The binder covers a patch of the polymerase nucleotidyl transferase domain-containing protein from Bacteroidota, where an aromatic-rich helix lies beside strands and loops carrying polar and charged residues.

Target sequence: MKLIENNIQKIFALCKKYKVSKLFVFGSILTDRFNDDSDVDFVVSFNKVEVNDYFDNYFDFKYSLEELFGRKVDLLEEQTIKNPYLKKNVDATKALIYG

Starting minibinder, 86 residues: SLLEELAEQVKNLLREKGVDVSGYIDERYEVLGIILQPEVSKEAKAPLAIKLLEEIMKDNPFTEREKKAIYKEGFILVMDFVKKNQ

Predicted complex (target, then binder):
């Protein structure tokens, strides 16, 4: 969580810029296993936009976070999580960052 | 079927870009089937299409810039197919 806390104002600025409604972290960043080689995993919701604008917002947001953290970022929306055990675990463990 | 038509169009686009599609049939089938369901909202179909393309491309030896260009073409193909067949 220090990675998030140290960058929180930049994260908020990116969320506003790319029309993010809600942003959560999940996965290893919430555990003692998180290290300098770990991916950062997010669950994201975007405000309603046209379909082609969604594509650009998704990738521009993702790449901006990767630049900010200097590491790979995974972005998921809840409707793309089809494994019921992963869905339950993400919902039970995710921590709200923005929104 | 619409599923088979869409899957083949996606595969042909990816092959034209030099993408190895031999290993991703099951993942494409499942996600494409969900995208084609009329009860799934257009807002939900867009992230599913992006997720599909990211999964297909994750192990391919393209730069991130090259991958994004392929994703955009694949995304437009899928979303236009859905719009045409609603």
């Amino acid at each position: 969580m220090k990675l998030i806390e140290n960058n929180i104002q930049k994260i908020f600025a990116l969320c506003k810029k790319y029309k993010v409604s809600k942003l959560f972290v999940f996965g290893s960043i919430l555990t003692d296993r998180f290290n300098d080689d770990s991916d950062v995993d997010f669950v994201v919701s975007f405000n309603k936009v046209e379909v082609n604008d969604y594509f650009d917002n998704y990738f521009d947001f993702k790449y901006s976070l990767e630049e900010l953290f200097g590491r790979k970022v995974d972005l998921l929306e809840e409707q793309t999580i089809k494994n019921p055990y992963l869905k339950k675990n993400v919902d039970a463990t995710k921590a709200l960052i923005y929104g | 079927s619409l599923l088979e038509e869409l899957a083949e169009q996606v595969k042909n686009l990816l092959r034209e870009k030099g993408v190895d599609v031999s290993g991703y049939i099951d993942e494409r089938y499942e996600v494409l089937g969900i995208i084609l369901q009329p009860e799934v909202s257009k807002e939900a179909k867009a992230p599913l299409a992006i997720k599909l393309l990211e999964e297909i491309m994750k192990d391919n030896p393209f730069t991130e810039r090259e991958k994004k260009a392929i994703y955009k073409e694949g995304f437009i193909l899928v979303m236009d197919f859905v719009k045409k067949n609603q």

None of these binders has been made or tested; all structures and binding effects are predictions. Each round mutates the baseline, meaning the best binder so far.

Problem 1. Binder F75, on helix 4, rests against target V51 and F55. Is F75K an improvement over the baseline?

Solution. No, it is predicted to be a large step backward. No reliable pose emerges, so contacts cannot explain the result, but a charge probably suits these hydrophobic partners poorly.

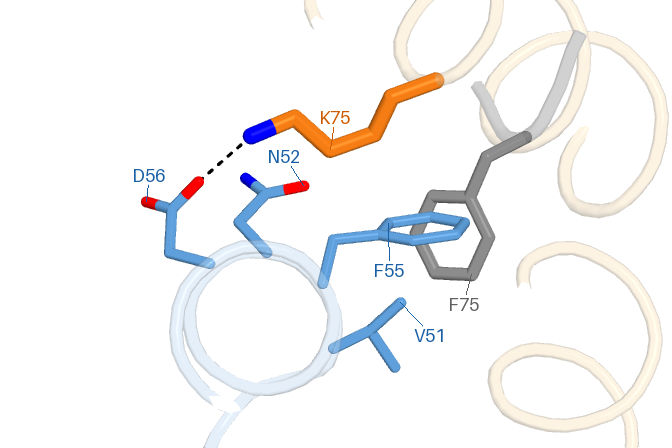
F75K, with the old side chain gray, the new one orange, and target V51, N52, F55 and D56 blue. Throughout, dashed lines are the polar contacts of just the one model drawn; the text goes by what most predictions agree on, which may be fewer bonds.

Problem 2. Binder Y71, on helix 4, lies against target F55 and F59. Does Y71M improve binding?

Solution. Yes, predicted binding improves greatly, and this becomes the baseline. Methionine keeps both partners, although binder E43 stops packing against target K48, and binder K68 leaves target Y63. A flexible, nonpolar chain may fit the two rings better than tyrosine does.

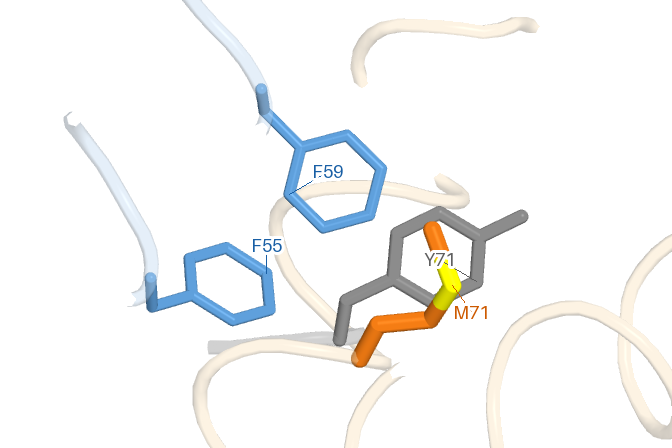
Y71M beside target F55 and F59.

Problem 3. Binder L52, on helix 3, has no lasting target contact. Is L52F worse at binding than the baseline?

Solution. No, it is predicted to be equivalent and is not kept. Phenylalanine also makes no steady contact, which probably explains the tie. Elsewhere, binder K68 regains target Y63, while binder K51 stops packing against target T80.

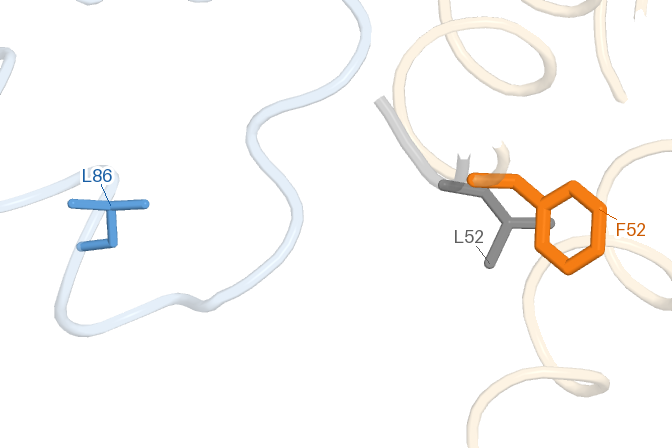
L52F with target L86.

Problem 4. On helix 4, binder K68 touches target F55 and F59 and forms a salt bridge with D60, while binder F75 meets target F55. K68S/F75V would impair recognition: true?

Solution. True, predicted recognition suffers badly, and the binder cannot be placed with confidence. Shortening both side chains plausibly uncovers the target's rings and removes the salt bridge, but neither mutation can be blamed alone.

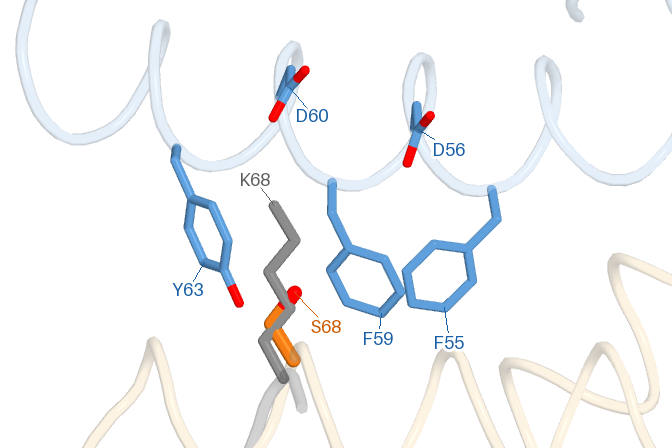
K68S with target F55, D56, F59, D60 and Y63.

Problem 5. Binder L48, on helix 3, touches target T80, and binder K68 meets target F55, F59 and D60. Could L48F/K68R weaken the interaction?

Solution. Unlikely; the pair is predicted to strengthen it and joins the baseline. F48 reaches target K82 as well as T80. R68 keeps lysine's partners, adding target Y63 and a salt bridge to D56, and binder E43 gains target V51. The broader ring, arginine's ability to span two carboxylates, or both may help.

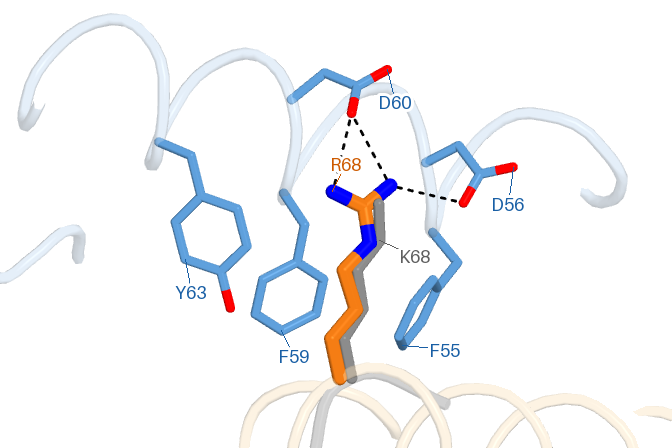
K68R with target F55, D56, F59, D60 and Y63.

Problem 6. Binder K51, on helix 3, hydrogen-bonds to the backbone of target T80, and binder F75 leans on target F55. Does K51R/F75R give the target a stronger partner?

Solution. No, a much weaker one is predicted, with no trustworthy pose. Charge at position 75 is a likely culprit given F75K, though K51R may contribute.

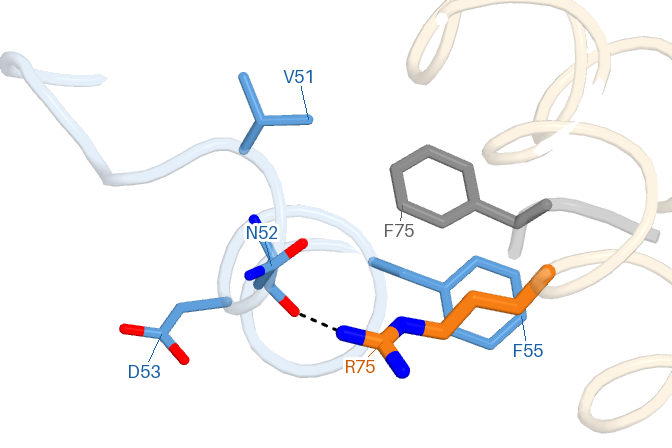
F75R with target V51, N52, D53 and F55.

Problem 7. Binder P47, in helix 3, sits against target Y54, E77 and Q79. Is P47A an improvement?

Solution. Yes, a predicted improvement, and it is carried forward. Alanine keeps the same partners and binder E43 loses target V51, so contacts do not explain the gain. Alanine may simply suit the helix better while remaining small.

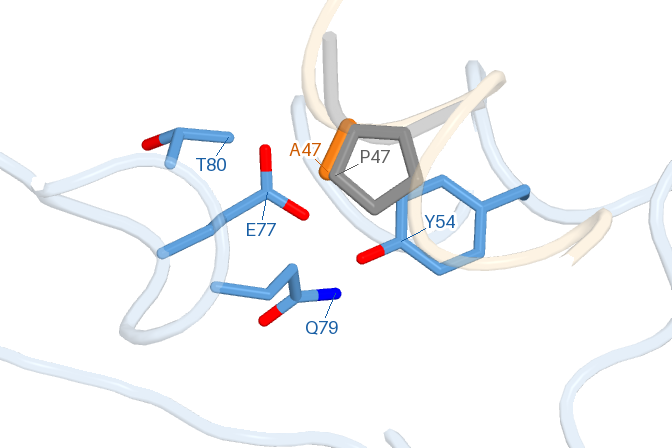
P47A with target Y54, E77, Q79 and T80.

Problem 8. Binder V31, on helix 2, has no stable target contact, while E43, on helix 3, only grazes target K48, V49, Y54 and Q79. Does V31I/E43Q improve binding?

Solution. Yes, computed binding improves, and both mutations are kept. Q43 hydrogen-bonds to the backbone of target N47 and V49 and rests on Y54, while binder I31 stays unengaged. An amide can donate hydrogen bonds that glutamate cannot, a plausible advantage, although neither mutation is tested alone.

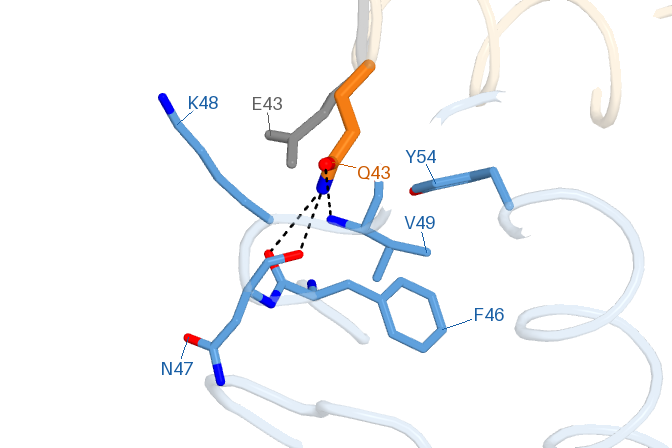
E43Q with target F46, N47, K48, V49 and Y54.

Problem 9. Binder F48 contacts target T80 and K82, and binder M71 contacts target F55 and F59. Is F48E/M71Y worse at binding than the baseline?

Solution. Yes, it is predicted to be worse. E48 retains only target T80, and Y71 keeps both rings, but binder R68 loses target F55. New contacts from binder I34 to target K82 and binder F75 to target V51 evidently do not compensate. Undoing round 2 probably costs something, as may losing the ring at 48.

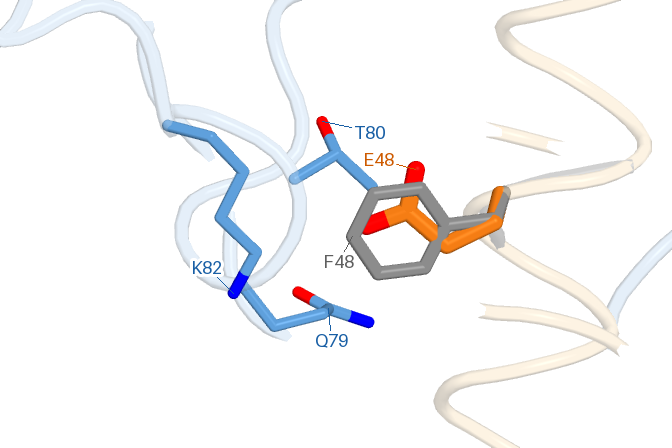
F48E with target Q79, T80 and K82.

Problem 10. Binder I50, on helix 3, nestles among target Y54, F55, Y58 and F59. I50L would impair recognition: true?

Solution. True, modelled recognition is impaired. Leucine touches the same rings, but binder K51 loses its hydrogen bond to the backbone of target T80. The different branching may alter how the helix sits.

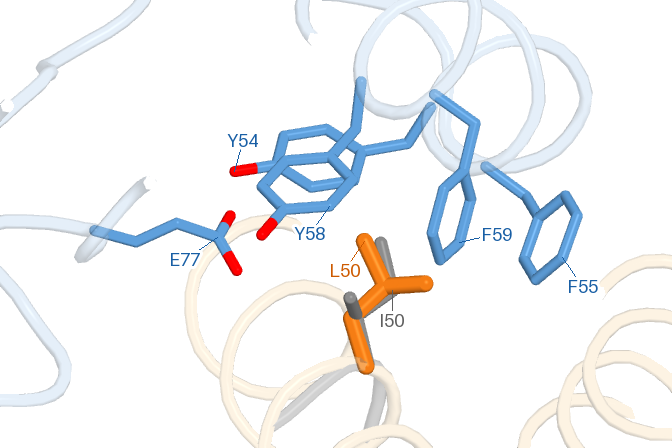
I50L with target Y54, F55, Y58, F59 and E77.

Problem 11. Binder E54, on helix 3, lies against target Y58 and F59, hydrogen-bonds to Y58 and forms a salt bridge with K62. Binder F75 touches target F55. Could E54A/F75L weaken the interaction?

Solution. Yes, it is expected to weaken it greatly. A54 makes no lasting contact, L75 still meets target F55, and binder K51 stops packing against target T80. Losing glutamate's polar links probably matters, though the smaller leucine may share the blame.

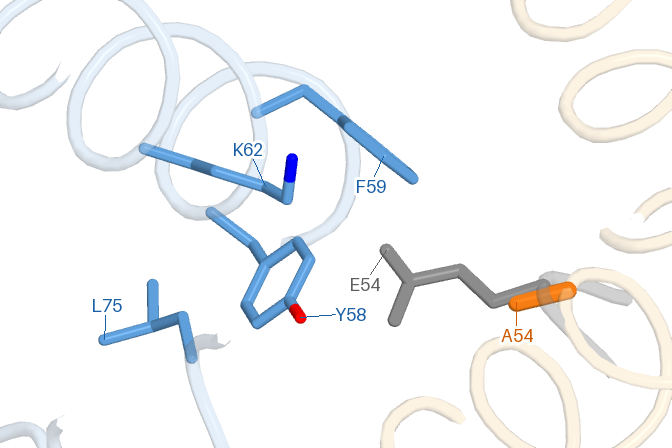
E54A with target Y58, F59, K62 and L75.

Problem 12. Binder A44, on helix 3, just brushes target Q79. Does A44H give the target a stronger partner?

Solution. No, an equivalent one is predicted, so the baseline stands. Histidine settles against target Q79, but contact with this flexible polar side chain apparently adds little.

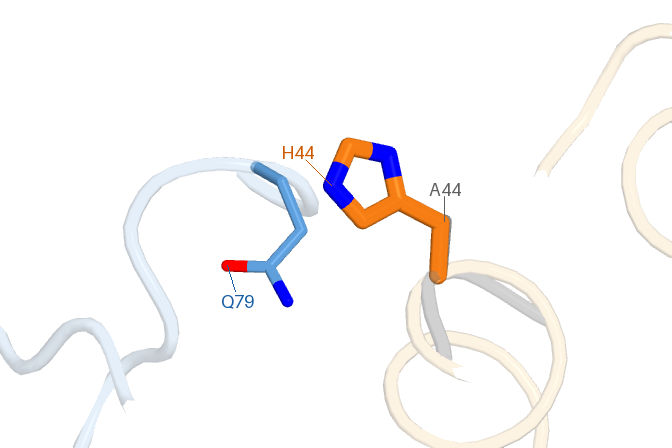
A44H beside target Q79.

Problem 13. Binder Q43 hydrogen-bonds to the backbone of target N47 and V49 and touches Y54. Is Q43Y an improvement?

Solution. No, it is a predicted step backward. Tyrosine keeps target Y54, and both packs against F46 and hydrogen-bonds to its backbone, but gives up the bonds to N47 and V49. The amide seems a better match for that loop.

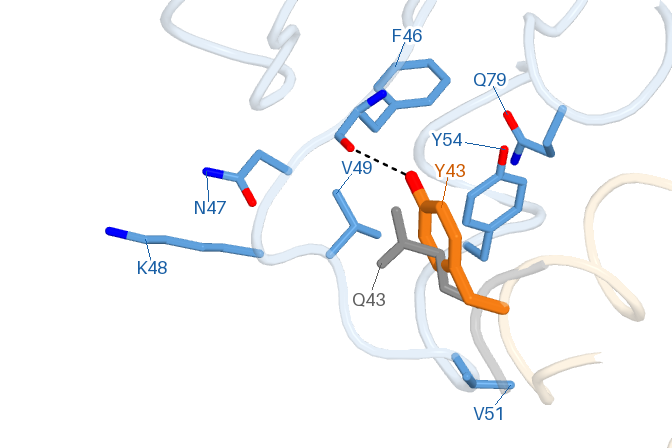
Q43Y with target F46, N47, V49 and Y54.

Problem 14. Binder E54 engages target Y58, F59 and K62, while binder M71 covers target F55 and F59. Does E54D/M71Q improve binding?

Solution. No, predicted binding declines. D54 holds none of glutamate's contacts, and Q71 retains only target F55. Aspartate seems too short despite its matching charge, and glutamine may be too polar for the rings; their effects cannot be separated here.

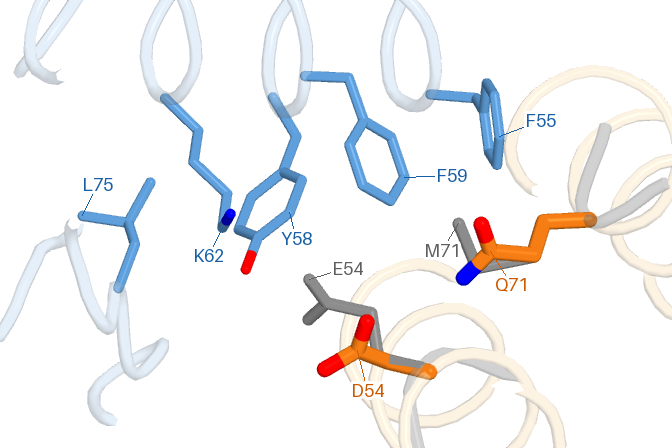
E54D/M71Q with target F55, Y58, F59, K62 and L75.

Problem 15. Binder Q43 meets target N47, V49 and Y54. Binder K72, on helix 4, lies along target F55 and forms a salt bridge with D56. Is Q43R/K72G worse at binding than the baseline?

Solution. Yes, it is predicted to be far worse. R43 finds no steady partner, and G72 scarcely reaches target F55. The pose shifts, and binder K42, A47 and K51 lose their packing against target V51, Q79 and T80, respectively. Both helices probably lose a foothold, and glycine may also destabilize helix 4.

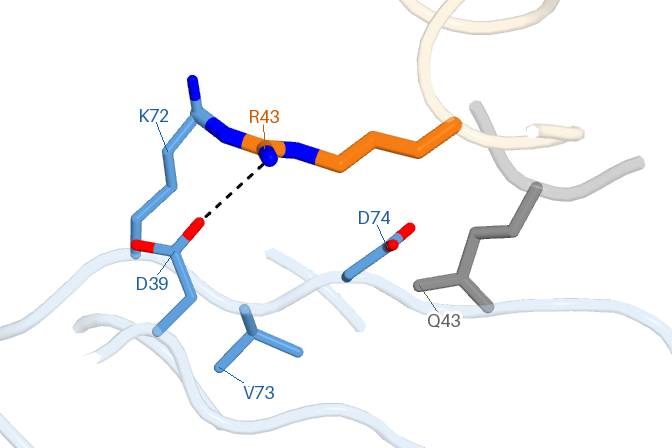
Q43R, with the old binder laid onto the new pose, near target D39, K72, V73 and D74.

Problem 16. Binder F48 spans target T80 and K82. F48T would impair recognition: true?

Solution. True, predicted recognition falls sharply. Threonine only skims target T80, binder A47 loses target Q79, and binder K51 loses its hydrogen bond to the T80 backbone. A large side chain here appears to help seat its neighbours too.

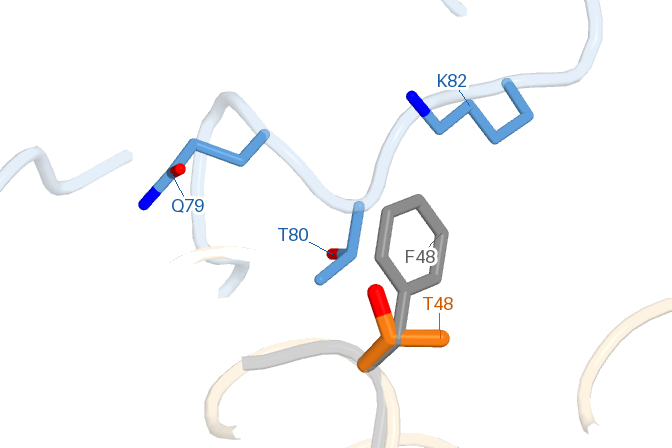
F48T with target Q79, T80 and K82.

Problem 17. Binder E4, on helix 1, makes no persistent target contact. Could E4N weaken the interaction?

Solution. Unlikely; predicted binding stays similar, and the mutation is not kept. Asparagine makes no lasting contact either, so this position is probably too remote to matter much.

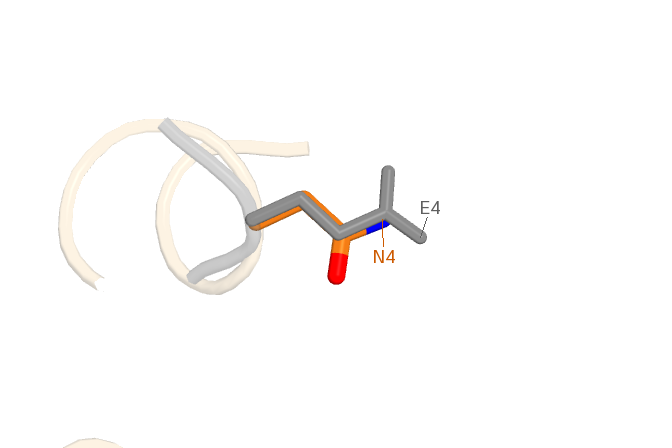
E4N, with no target residue close enough to draw.

The best design carries V31I/E43Q/P47A/L48F/K68R/Y71M. It has a confidently modelled interface and is predicted to bind far better than the start.

Final sequence: SLLEELAEQVKNLLREKGVDVSGYIDERYEILGIILQPEVSKQAKAAFAIKLLEEIMKDNPFTEREKRAIMKEGFILVMDFVKKNQ

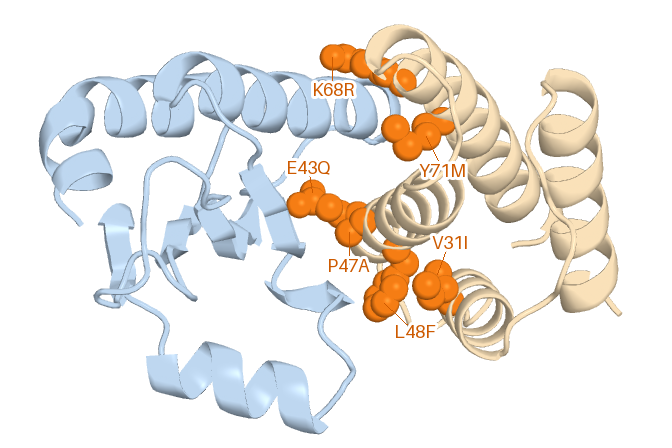
The final complex, with the target pale blue, the binder pale orange, and side chains that differ from the start as orange spheres.

The predictions favor a binder whose helices 3 and 4 cover target Y54, F55, Y58 and F59 with well-fitted nonpolar side chains: alanine at 47, isoleucine at 50, methionine at 71 and phenylalanine at 75. Another phenylalanine, at 48, covers target T80 and K82.

Around this core, they favor polar side chains with enough reach: glutamine at 43 for the backbone of target N47 and V49, glutamate at 54 for target Y58 and K62, arginine at 68 for target D56 and D60, and lysine at 72 for target D56. Support for these comes mostly from paired mutations.

They disfavor positive charge at 75, threonine at 48, leucine at 50 and tyrosine at 43 or 71. Shortening 54, 68 or 72 also looks risky, although it is tried only alongside other mutations.